# Side-chain substitutions in an antibody Fv modelled against an Azospirillum regulator

A phenylalanine on one helix of the target, a helix-turn-helix transcriptional regulator from Azospirillum, lay within reach of both chains of the starting antibody Fv. Every structure and binding effect described here was a computational prediction, not a measurement.

Target sequence: MSALTTRLRCRMDFLGLGVDETAVRVGVRYKVFSRYIAGTAKQNLHPDRFIRLCTVLAVTPDQAFGLAPMPGVDSDAPSDPDTCVSERIRASLSVLDASALRLAADLLESVAKGSVVQGVASHEVS

Starting Fv: VH: QVQLQQPGSELVRPGASVKLSCKASGYEIQFQDVHWVKQRPGQGLEWIGNIYAFDGKTNYNEKFKRKATLTVDTSSNTAYMELSSLTSEDSAVYFCTVDQGYYWGQGTSVTVSS VL: DVVMTQTPLSLPVSLGDQASISCRSSQSLVDSNGNTLLHWYLQKPGQSPKLLIYKVSRRASGVPDRFSGSGSGTDFTLKISRVEAEDLGVYFCSQLTHTPVTFGGGTKLEIK

Predicted structure:
């Protein structure tokens, strides 16, 4: 749950790269990479794997860390709507306890039904 | 800082072939998707195809499948498009673009003339 | 192939006016992941296209907030709230959801 991994996930979404594709290209096992990019890993990637990840995503480390703009992630103005909203939702859910997760699931289901009824559908499937 | 360098113009004869280059700087193409786009005056923009530099896989617009061949040389960070059996219909500006259309080369103007 | 229809073909304006350009697709542009890969470009004479808006409504880096995109499914709109001289040129929509990638025919924004 770091700003770095949230930015990298948004960049992957912009490029249309899945977690499994990215893990293969970075040369890291899927389970290790999946936890890292979700922000739930106990340890960071090895520096050489992180540099390779930046190369795979066609960005520099300073873009990844937010020291320079990253295409598909940063805009000149704050988003409206938020860039990479799905990643923000997932990050928020990852810190919730069981009772809070149940409440969040009920709320998301209610919103999804309202969107379908109004003829605007944006399902929250990863 | 990201630049896609393309030659400005190419003058070629009908029936010949031409190989257009797109050299990237400030952007590593080896894991990326490079697209090529044709523009004739009055015809708008036409997608020719793309190449995934990582594995060399190509997708072509059926209209260009027998006209264009896409390649990448990752050691020189350069994408190529070869156009074969040139006719006057191939006279156009040809762009390369990367990063889902975020960065574009300035285009190569190809003129097919006898 | 997905047909992208832009209207109007020509849009004369005075500086400071609002401009609105429509783009319609022959098929839904929502992909299996829920993304709508509809982009807008500006091309000035003798230049390459410049990305303005990606995924319907997201501004590319360096694009002023007077540009906004909206729409869903098959109907999309680009709006410019106060046209400036630097906004003149030809605007294209493009869809990347379906192969082949296709472009709208363009809308020329020009001074009355």

HC and LC denote the binder's heavy and light chains, each numbered sequentially; residues without a prefix belong to the target, except in substitution names. Initially, HC Gln100, HC Tyr102 and LC Tyr54 surrounded that phenylalanine, Phe14. HC Asp99 paired with Arg11, while CDR-H1 lay against Arg25, Arg52, Thr55, Val56 and Ala58. Each design was made from, and compared with, the best so far, termed the parent.

## 1. HC Glu28Asp

HC Glu28Asp was a probable wash for binding. This CDR-H1 residue only grazed Thr55 at either length, so shortening the acid apparently changed little. The parent was kept.

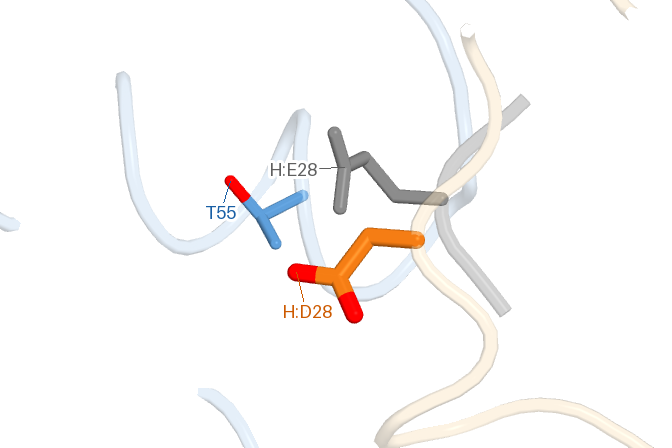
HC Glu28Asp beside Thr55, with the old side chain in gray, the new one in orange and target residues in blue. Each close-up shows one of several predicted models, with close polar atoms joined by dashes; only those that persist from model to model count as bonds in the text.

## 2. HC Tyr102Glu

For binding to the target, HC Tyr102Glu was predicted to be severely detrimental. The CDR-H3 tyrosine had rested against Phe14 and Pro71, whereas the variant could not be placed reliably. A charged carboxylate was presumably a poor replacement for a ring on this nonpolar surface.

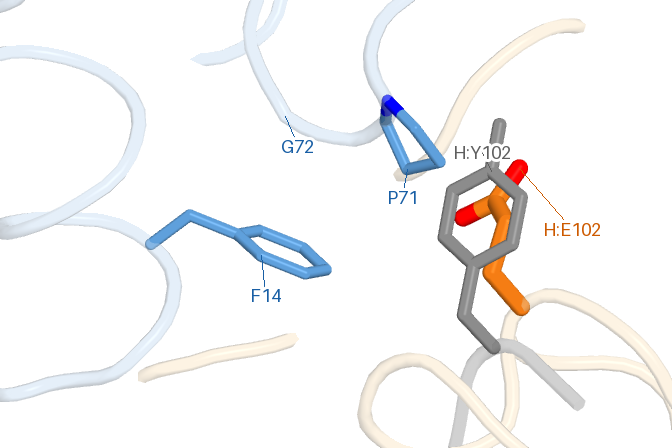
HC Tyr102Glu with Phe14, Pro71 and Gly72.

## 3. HC Gln32Asn

HC Gln32Asn gave what was likely a poorer binder than the parent. The CDR-H1 glutamine had hydrogen-bonded to the Val56 backbone and lain against Ala58; with asparagine, the binding mode was uncertain. One methylene shorter, the amide may have reached less easily in this setting.

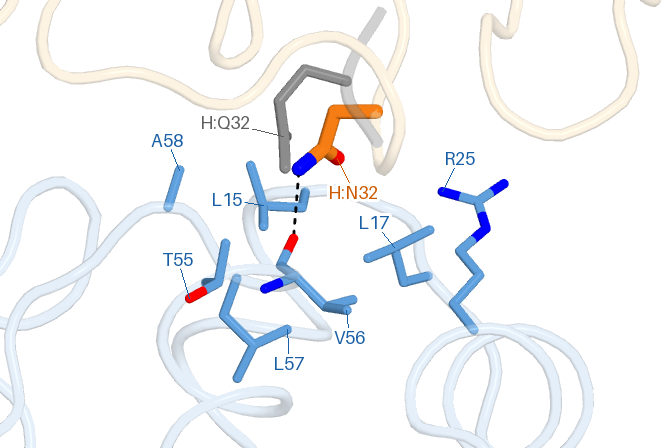
HC Gln32Asn with nearby residues including Thr55, Val56 and Ala58.

## 4. LC Leu96Lys

LC Leu96Lys was a probable improvement and was carried forward. Neither side chain at this CDR-L3 position made lasting contact with the target. The binder shifted its pose, suggesting an indirect effect, but the contacts did not explain the gain.

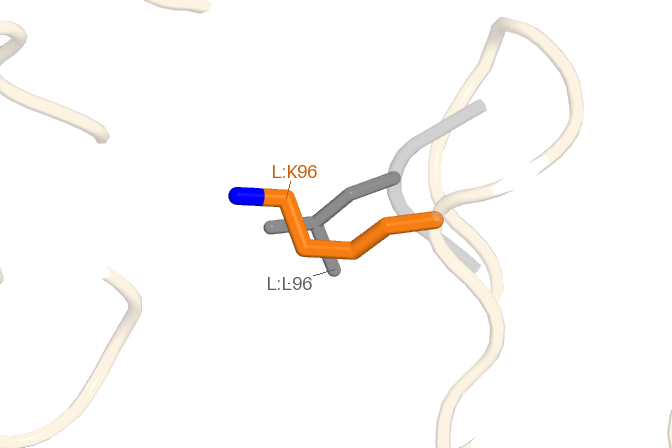
LC Leu96Lys, with no target residue close enough to be drawn.

## 5. HC Gln32Asn

In the new parent, HC Gln32Asn was predicted to be detrimental. The pose moved, and the glutamine's bond to Val56 and packing against Ala58 gave way to glancing contacts with those residues and Leu15. Limited reach was again a plausible cause.

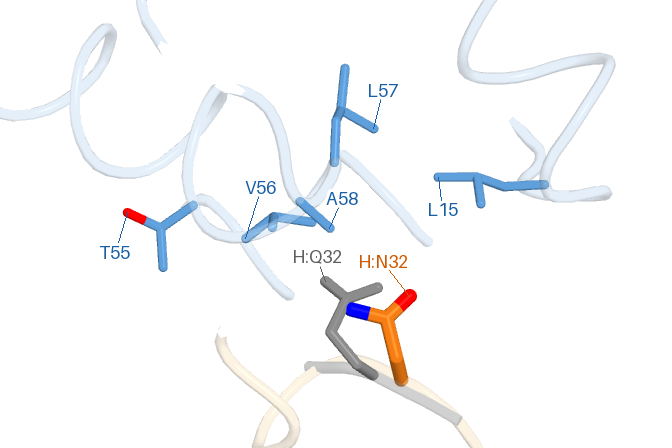
HC Gln32Asn with Leu15, Val56, Ala58 and their neighbours.

## 6. HC Tyr27Ser and Asp99Gly; LC Tyr54Leu and Arg58Tyr

Together, HC Tyr27Ser, HC Asp99Gly, LC Tyr54Leu and LC Arg58Tyr gave a likely far poorer binder, with no dependable pose. They removed the ring against Ala58, the acid paired with Arg11, the framework ring against Phe14 and Gly72, and an arginine skimming Asp13. No single loss could be blamed.

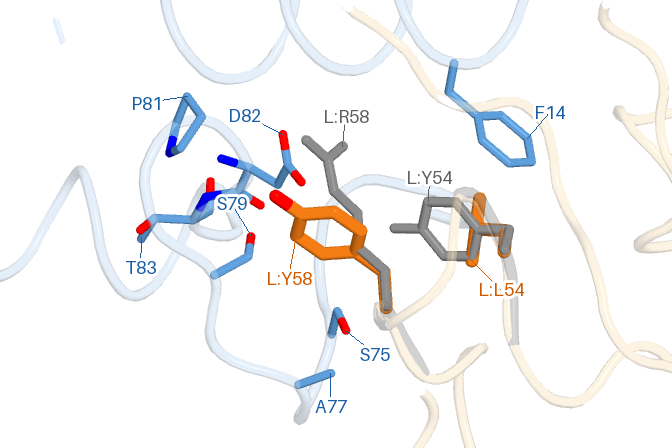
LC Arg58Tyr and Tyr54Leu laid onto the parent's pose, near Phe14, Ser75 and Ala77.

## 7. HC Gln100Leu

HC Gln100Leu was a probable impairment. In this parent, the CDR-H3 glutamine lay against Phe14 and Leu15 and hydrogen-bonded to the Leu15 backbone. Leucine left the pose unresolved, suggesting that the polar amide mattered despite its hydrophobic neighbours.

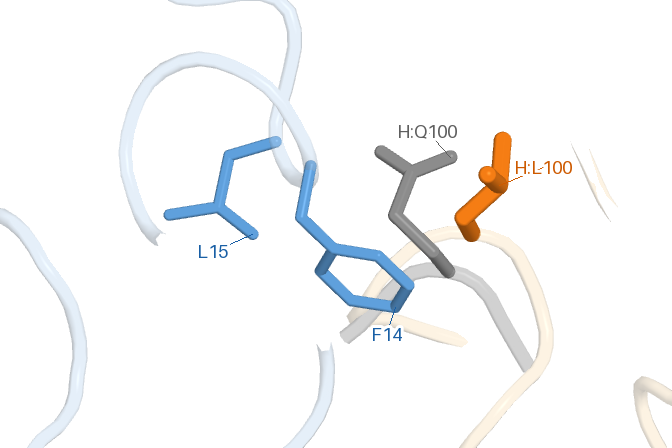
HC Gln100Leu with Phe14 and Leu15.

## 8. HC Phe31Trp and Tyr102Arg; LC Ser57Tyr and Arg58Gly

The combination of HC Phe31Trp, HC Tyr102Arg, LC Ser57Tyr and LC Arg58Gly was predicted to be strongly detrimental, and no trustworthy complex emerged. HC Phe31 had nestled against Arg52, Thr55 and Val56, with a backbone hydrogen bond to Arg25. Enlarging it, or placing charge against Phe14 and Pro71, could have been responsible. The two LC residues had only brushed Ser79 and Asp13.

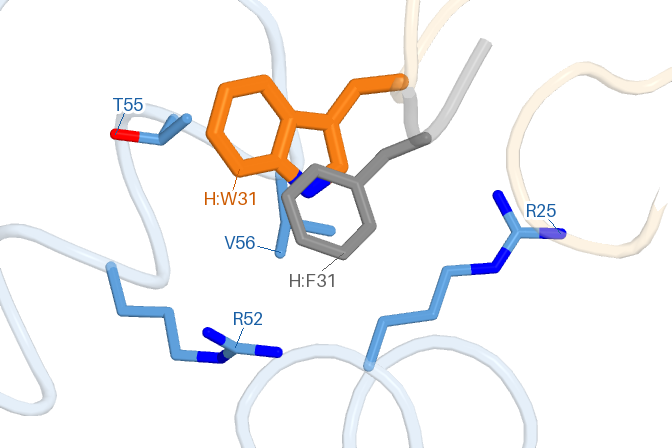
HC Phe31Trp laid onto the parent's pose, with Arg25, Arg52, Thr55 and Val56.

## 9. HC Tyr102Glu

Introduced into the current parent, HC Tyr102Glu yielded a likely much poorer binder. The ring against Phe14 and Pro71 was gone and the pose indeterminate, reinforcing the inference from design 2.

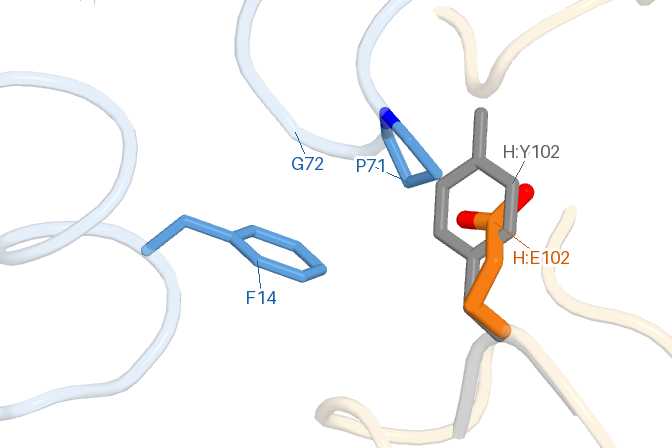
HC Tyr102Glu laid onto the parent's pose, with Phe14, Pro71 and Gly72.

## 10. HC Gln100Ile

HC Gln100Ile probably impaired binding, and the variant could not be positioned with confidence. Like leucine, isoleucine offered nonpolar surface to Phe14 and Leu15 but no side-chain hydrogen bond to the Leu15 backbone, which may explain their shared outcome.

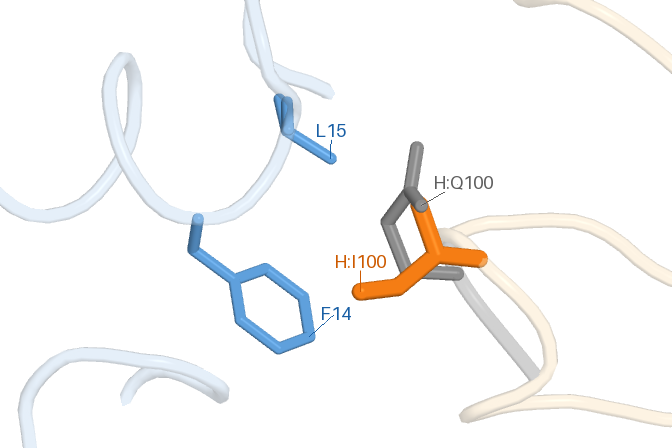
HC Gln100Ile with Phe14 and Leu15.

## 11. HC Gln30Thr, Gln32Pro, Gln100Val and Tyr102Glu

Jointly, HC Gln30Thr, Gln32Pro, Gln100Val and Tyr102Glu were predicted to be highly detrimental, leaving no credible pose. HC Gln30 had scarcely met Thr55, but the other two glutamines had bonded to the Val56 and Leu15 backbones. Since HC Tyr102Glu alone had caused a large decline, the remaining effects could not be separated.

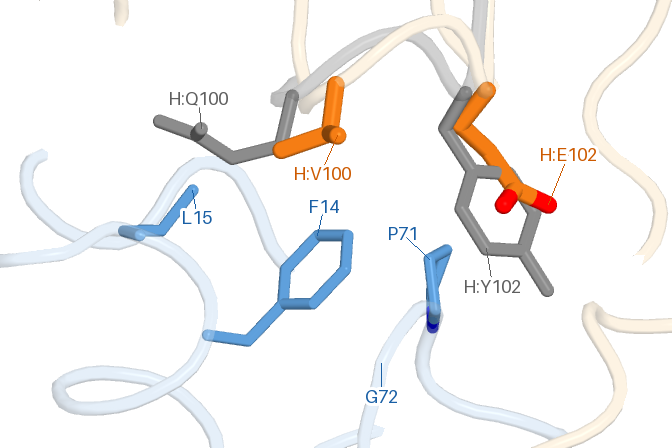
HC Gln100Val and Tyr102Glu laid onto the parent's pose, with Phe14, Leu15 and Pro71.

## 12. HC Gln32Asn, Gln100Asn and Tyr102Glu; LC Asn35Asp

HC Gln32Asn, Gln100Asn and Tyr102Glu, with LC Asn35Asp, made a likely far poorer binder of uncertain orientation. Both backbone-binding amides were shortened, and an acid was introduced at a CDR-L1 position that had grazed Asp13, inviting repulsion. Again, HC Tyr102Glu could have sufficed.

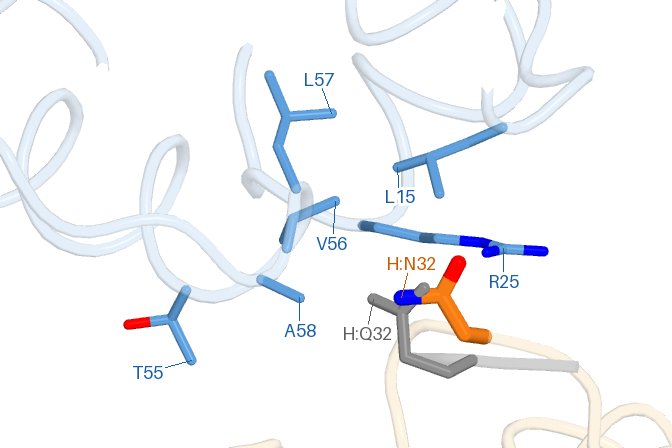
HC Gln32Asn laid onto the parent's pose, near Leu15, Val56 and Ala58.

## 13. HC Tyr52Asp

HC Tyr52Asp was a probable improvement, and this design became the parent. The CDR-H2 tyrosine had made no persistent target contact, whereas the aspartate formed a salt bridge with Arg25. Charge complementarity at a previously unused position was the likely reason.

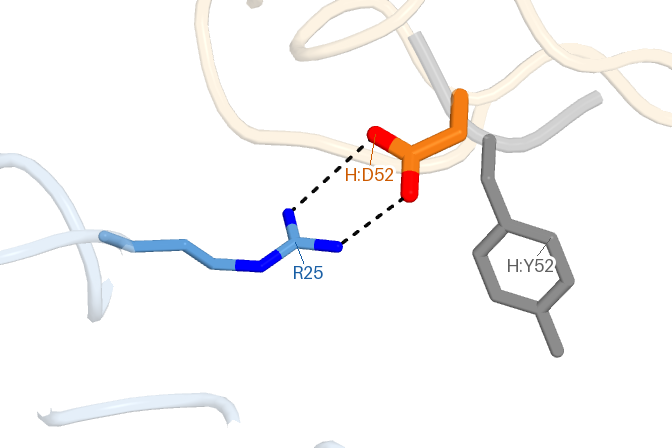
HC Tyr52Asp with Arg25.

## 14. HC Tyr27Phe and Asp99Phe; LC Arg58Lys and Ser61Glu

For binding, HC Tyr27Phe, HC Asp99Phe, LC Arg58Lys and LC Ser61Glu were together predicted to be severely detrimental; no pose was well supported. Phenylalanine could not replace the salt bridge to Arg11, and the glutamate brought negative charge near Asp74 and Asp76. Either might have mattered. The other changes were conservative, affecting the ring against Ala58 and an arginine that now paired with Asp13.

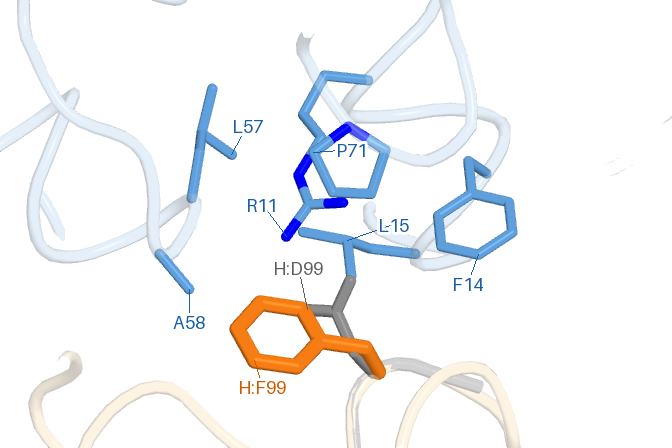
HC Asp99Phe laid onto the parent's pose, near Arg11, Phe14 and Leu15.

## 15. HC Tyr27Phe; LC Asn33Ala, Tyr54Phe and Arg59Leu

HC Tyr27Phe with LC Asn33Ala, Tyr54Phe and Arg59Leu produced a likely poorer binder. LC Phe54 still lay against Phe14 and Gly72 but, lacking the hydroxyl, lost the bond to the Gly72 backbone. LC position 59 lost a faint contact with Ala77, and LC position 33 remained uninvolved.

CDR-H1 also loosened: HC Phe27 merely skimmed Ala58, HC Phe31 lost its bond to Arg25, and HC Gln32 released Val56 and Ala58. New packing of HC Glu28 against Thr55 apparently did not compensate.

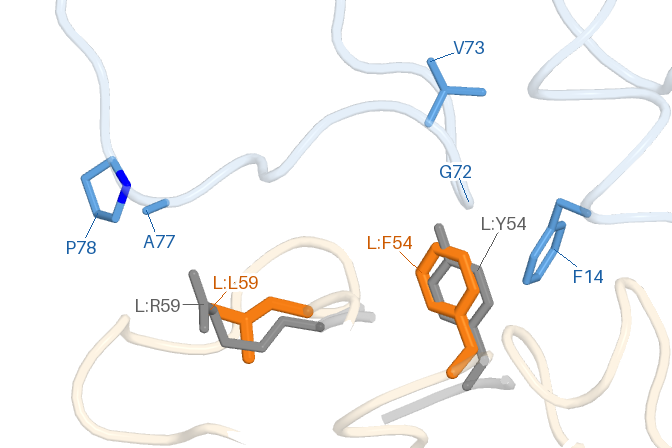
LC Tyr54Phe and Arg59Leu with Phe14, Gly72 and Ala77.

## 16. HC Glu28Asp and Gln32Asn; LC Tyr54Trp and Ala60Phe

HC Glu28Asp, HC Gln32Asn, LC Tyr54Trp and LC Ala60Phe were collectively a probable improvement, and all were carried forward. LC Trp54 gave up the Gly72 hydrogen bond but covered Val73 as well as Phe14 and Gly72. In CDR-L2, an alanine that had just reached Ser75 became a ring against Phe14 and Pro71. HC Asp28 grazed Thr55, and HC Asn32 held the Val56 bond without the Ala58 packing, so the shorter amide could reach in this setting.

The pose shifted, pairing HC Asp55 with Arg25, bonding LC Arg59 to Ser75 through backbone and bringing LC Ser61 against Pro69, while HC Tyr102 left Phe14. Greater aromatic coverage plausibly helped, although this design isolated no substitution.

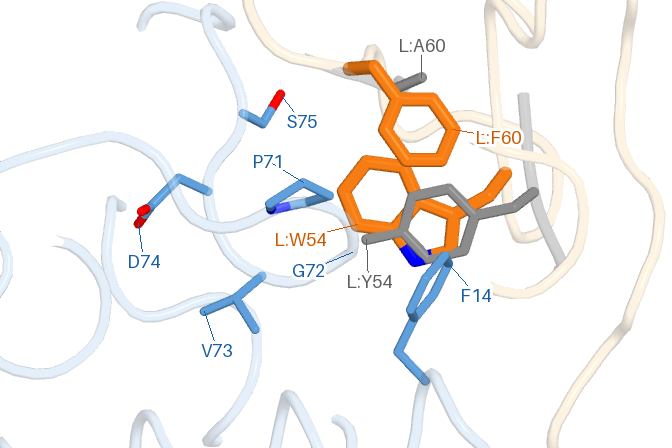
LC Tyr54Trp and Ala60Phe with Phe14, Pro71, Gly72 and Val73.

## 17. HC Asn32Pro and Gln100Val; LC Trp54Tyr and Phe60Leu

HC Asn32Pro, HC Gln100Val, LC Trp54Tyr and LC Phe60Leu were predicted to be strongly detrimental in combination, and the binding mode was undefined. The amides bonded to Val56 and Leu15 were removed, and both LC side chains covering Phe14 became smaller. These losses may have compounded, and the parent was retained.

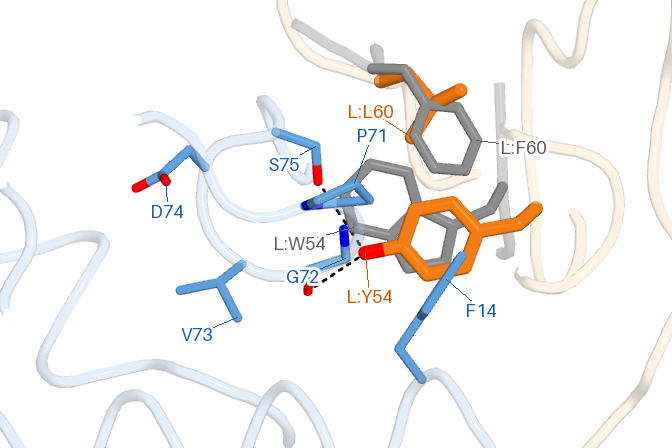
LC Trp54Tyr and Phe60Leu with Phe14, Pro71, Gly72 and Val73.

## The resulting design and the preferences of the site

Design 16 was the best overall, carrying HC Glu28Asp, Gln32Asn and Tyr52Asp, and LC Tyr54Trp, Ala60Phe and Leu96Lys. It was predicted to bind far better than the starting Fv, with moderate confidence in the modelled interface.

Final Fv: VH: QVQLQQPGSELVRPGASVKLSCKASGYDIQFNDVHWVKQRPGQGLEWIGNIDAFDGKTNYNEKFKRKATLTVDTSSNTAYMELSSLTSEDSAVYFCTVDQGYYWGQGTSVTVSS VL: DVVMTQTPLSLPVSLGDQASISCRSSQSLVDSNGNTLLHWYLQKPGQSPKLLIWKVSRRFSGVPDRFSGSGSGTDFTLKISRVEAEDLGVYFCSQKTHTPVTFGGGTKLEIK

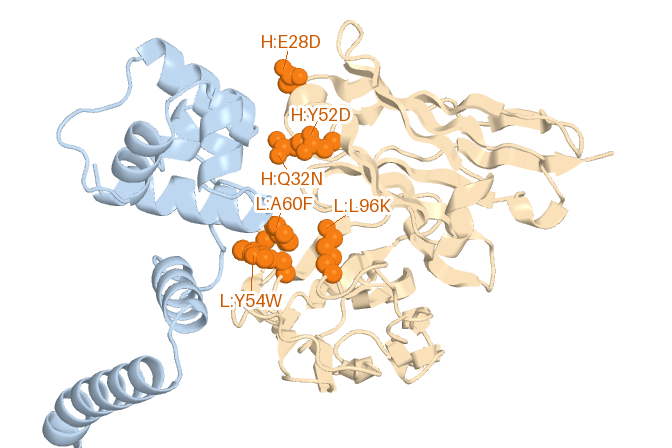
The final complex, with the target in pale blue, the binder in pale orange and side chains differing from the start as orange spheres.

The predictions favored aromatic cover over Phe14 and the Pro71–Val73 loop, supplied by LC Trp54, LC Phe60 and HC Tyr102. They also favored amides directed at the target backbone: HC Gln100 at Leu15, and glutamine at HC position 32 for Val56, with asparagine succeeding only alongside the other changes of design 16. HC Tyr27 and HC Phe31 provided rings for the Thr55–Ala58 stretch, and HC Phe54 for Val24 and Arg25.

Charged target residues were met by their opposites: Arg25 by HC Asp52 and HC Asp55, Arg11 by HC Asp99, and Asp13 by LC Lys55. Only HC Asp52 among these was tested alone. LC Lys96 was favored for reasons that remained unclear.

The predictions argued most clearly against glutamate at HC position 102 and aliphatic side chains at HC position 100. Less directly, they disfavored removing the acid facing Arg11 or shrinking the rings around Phe14.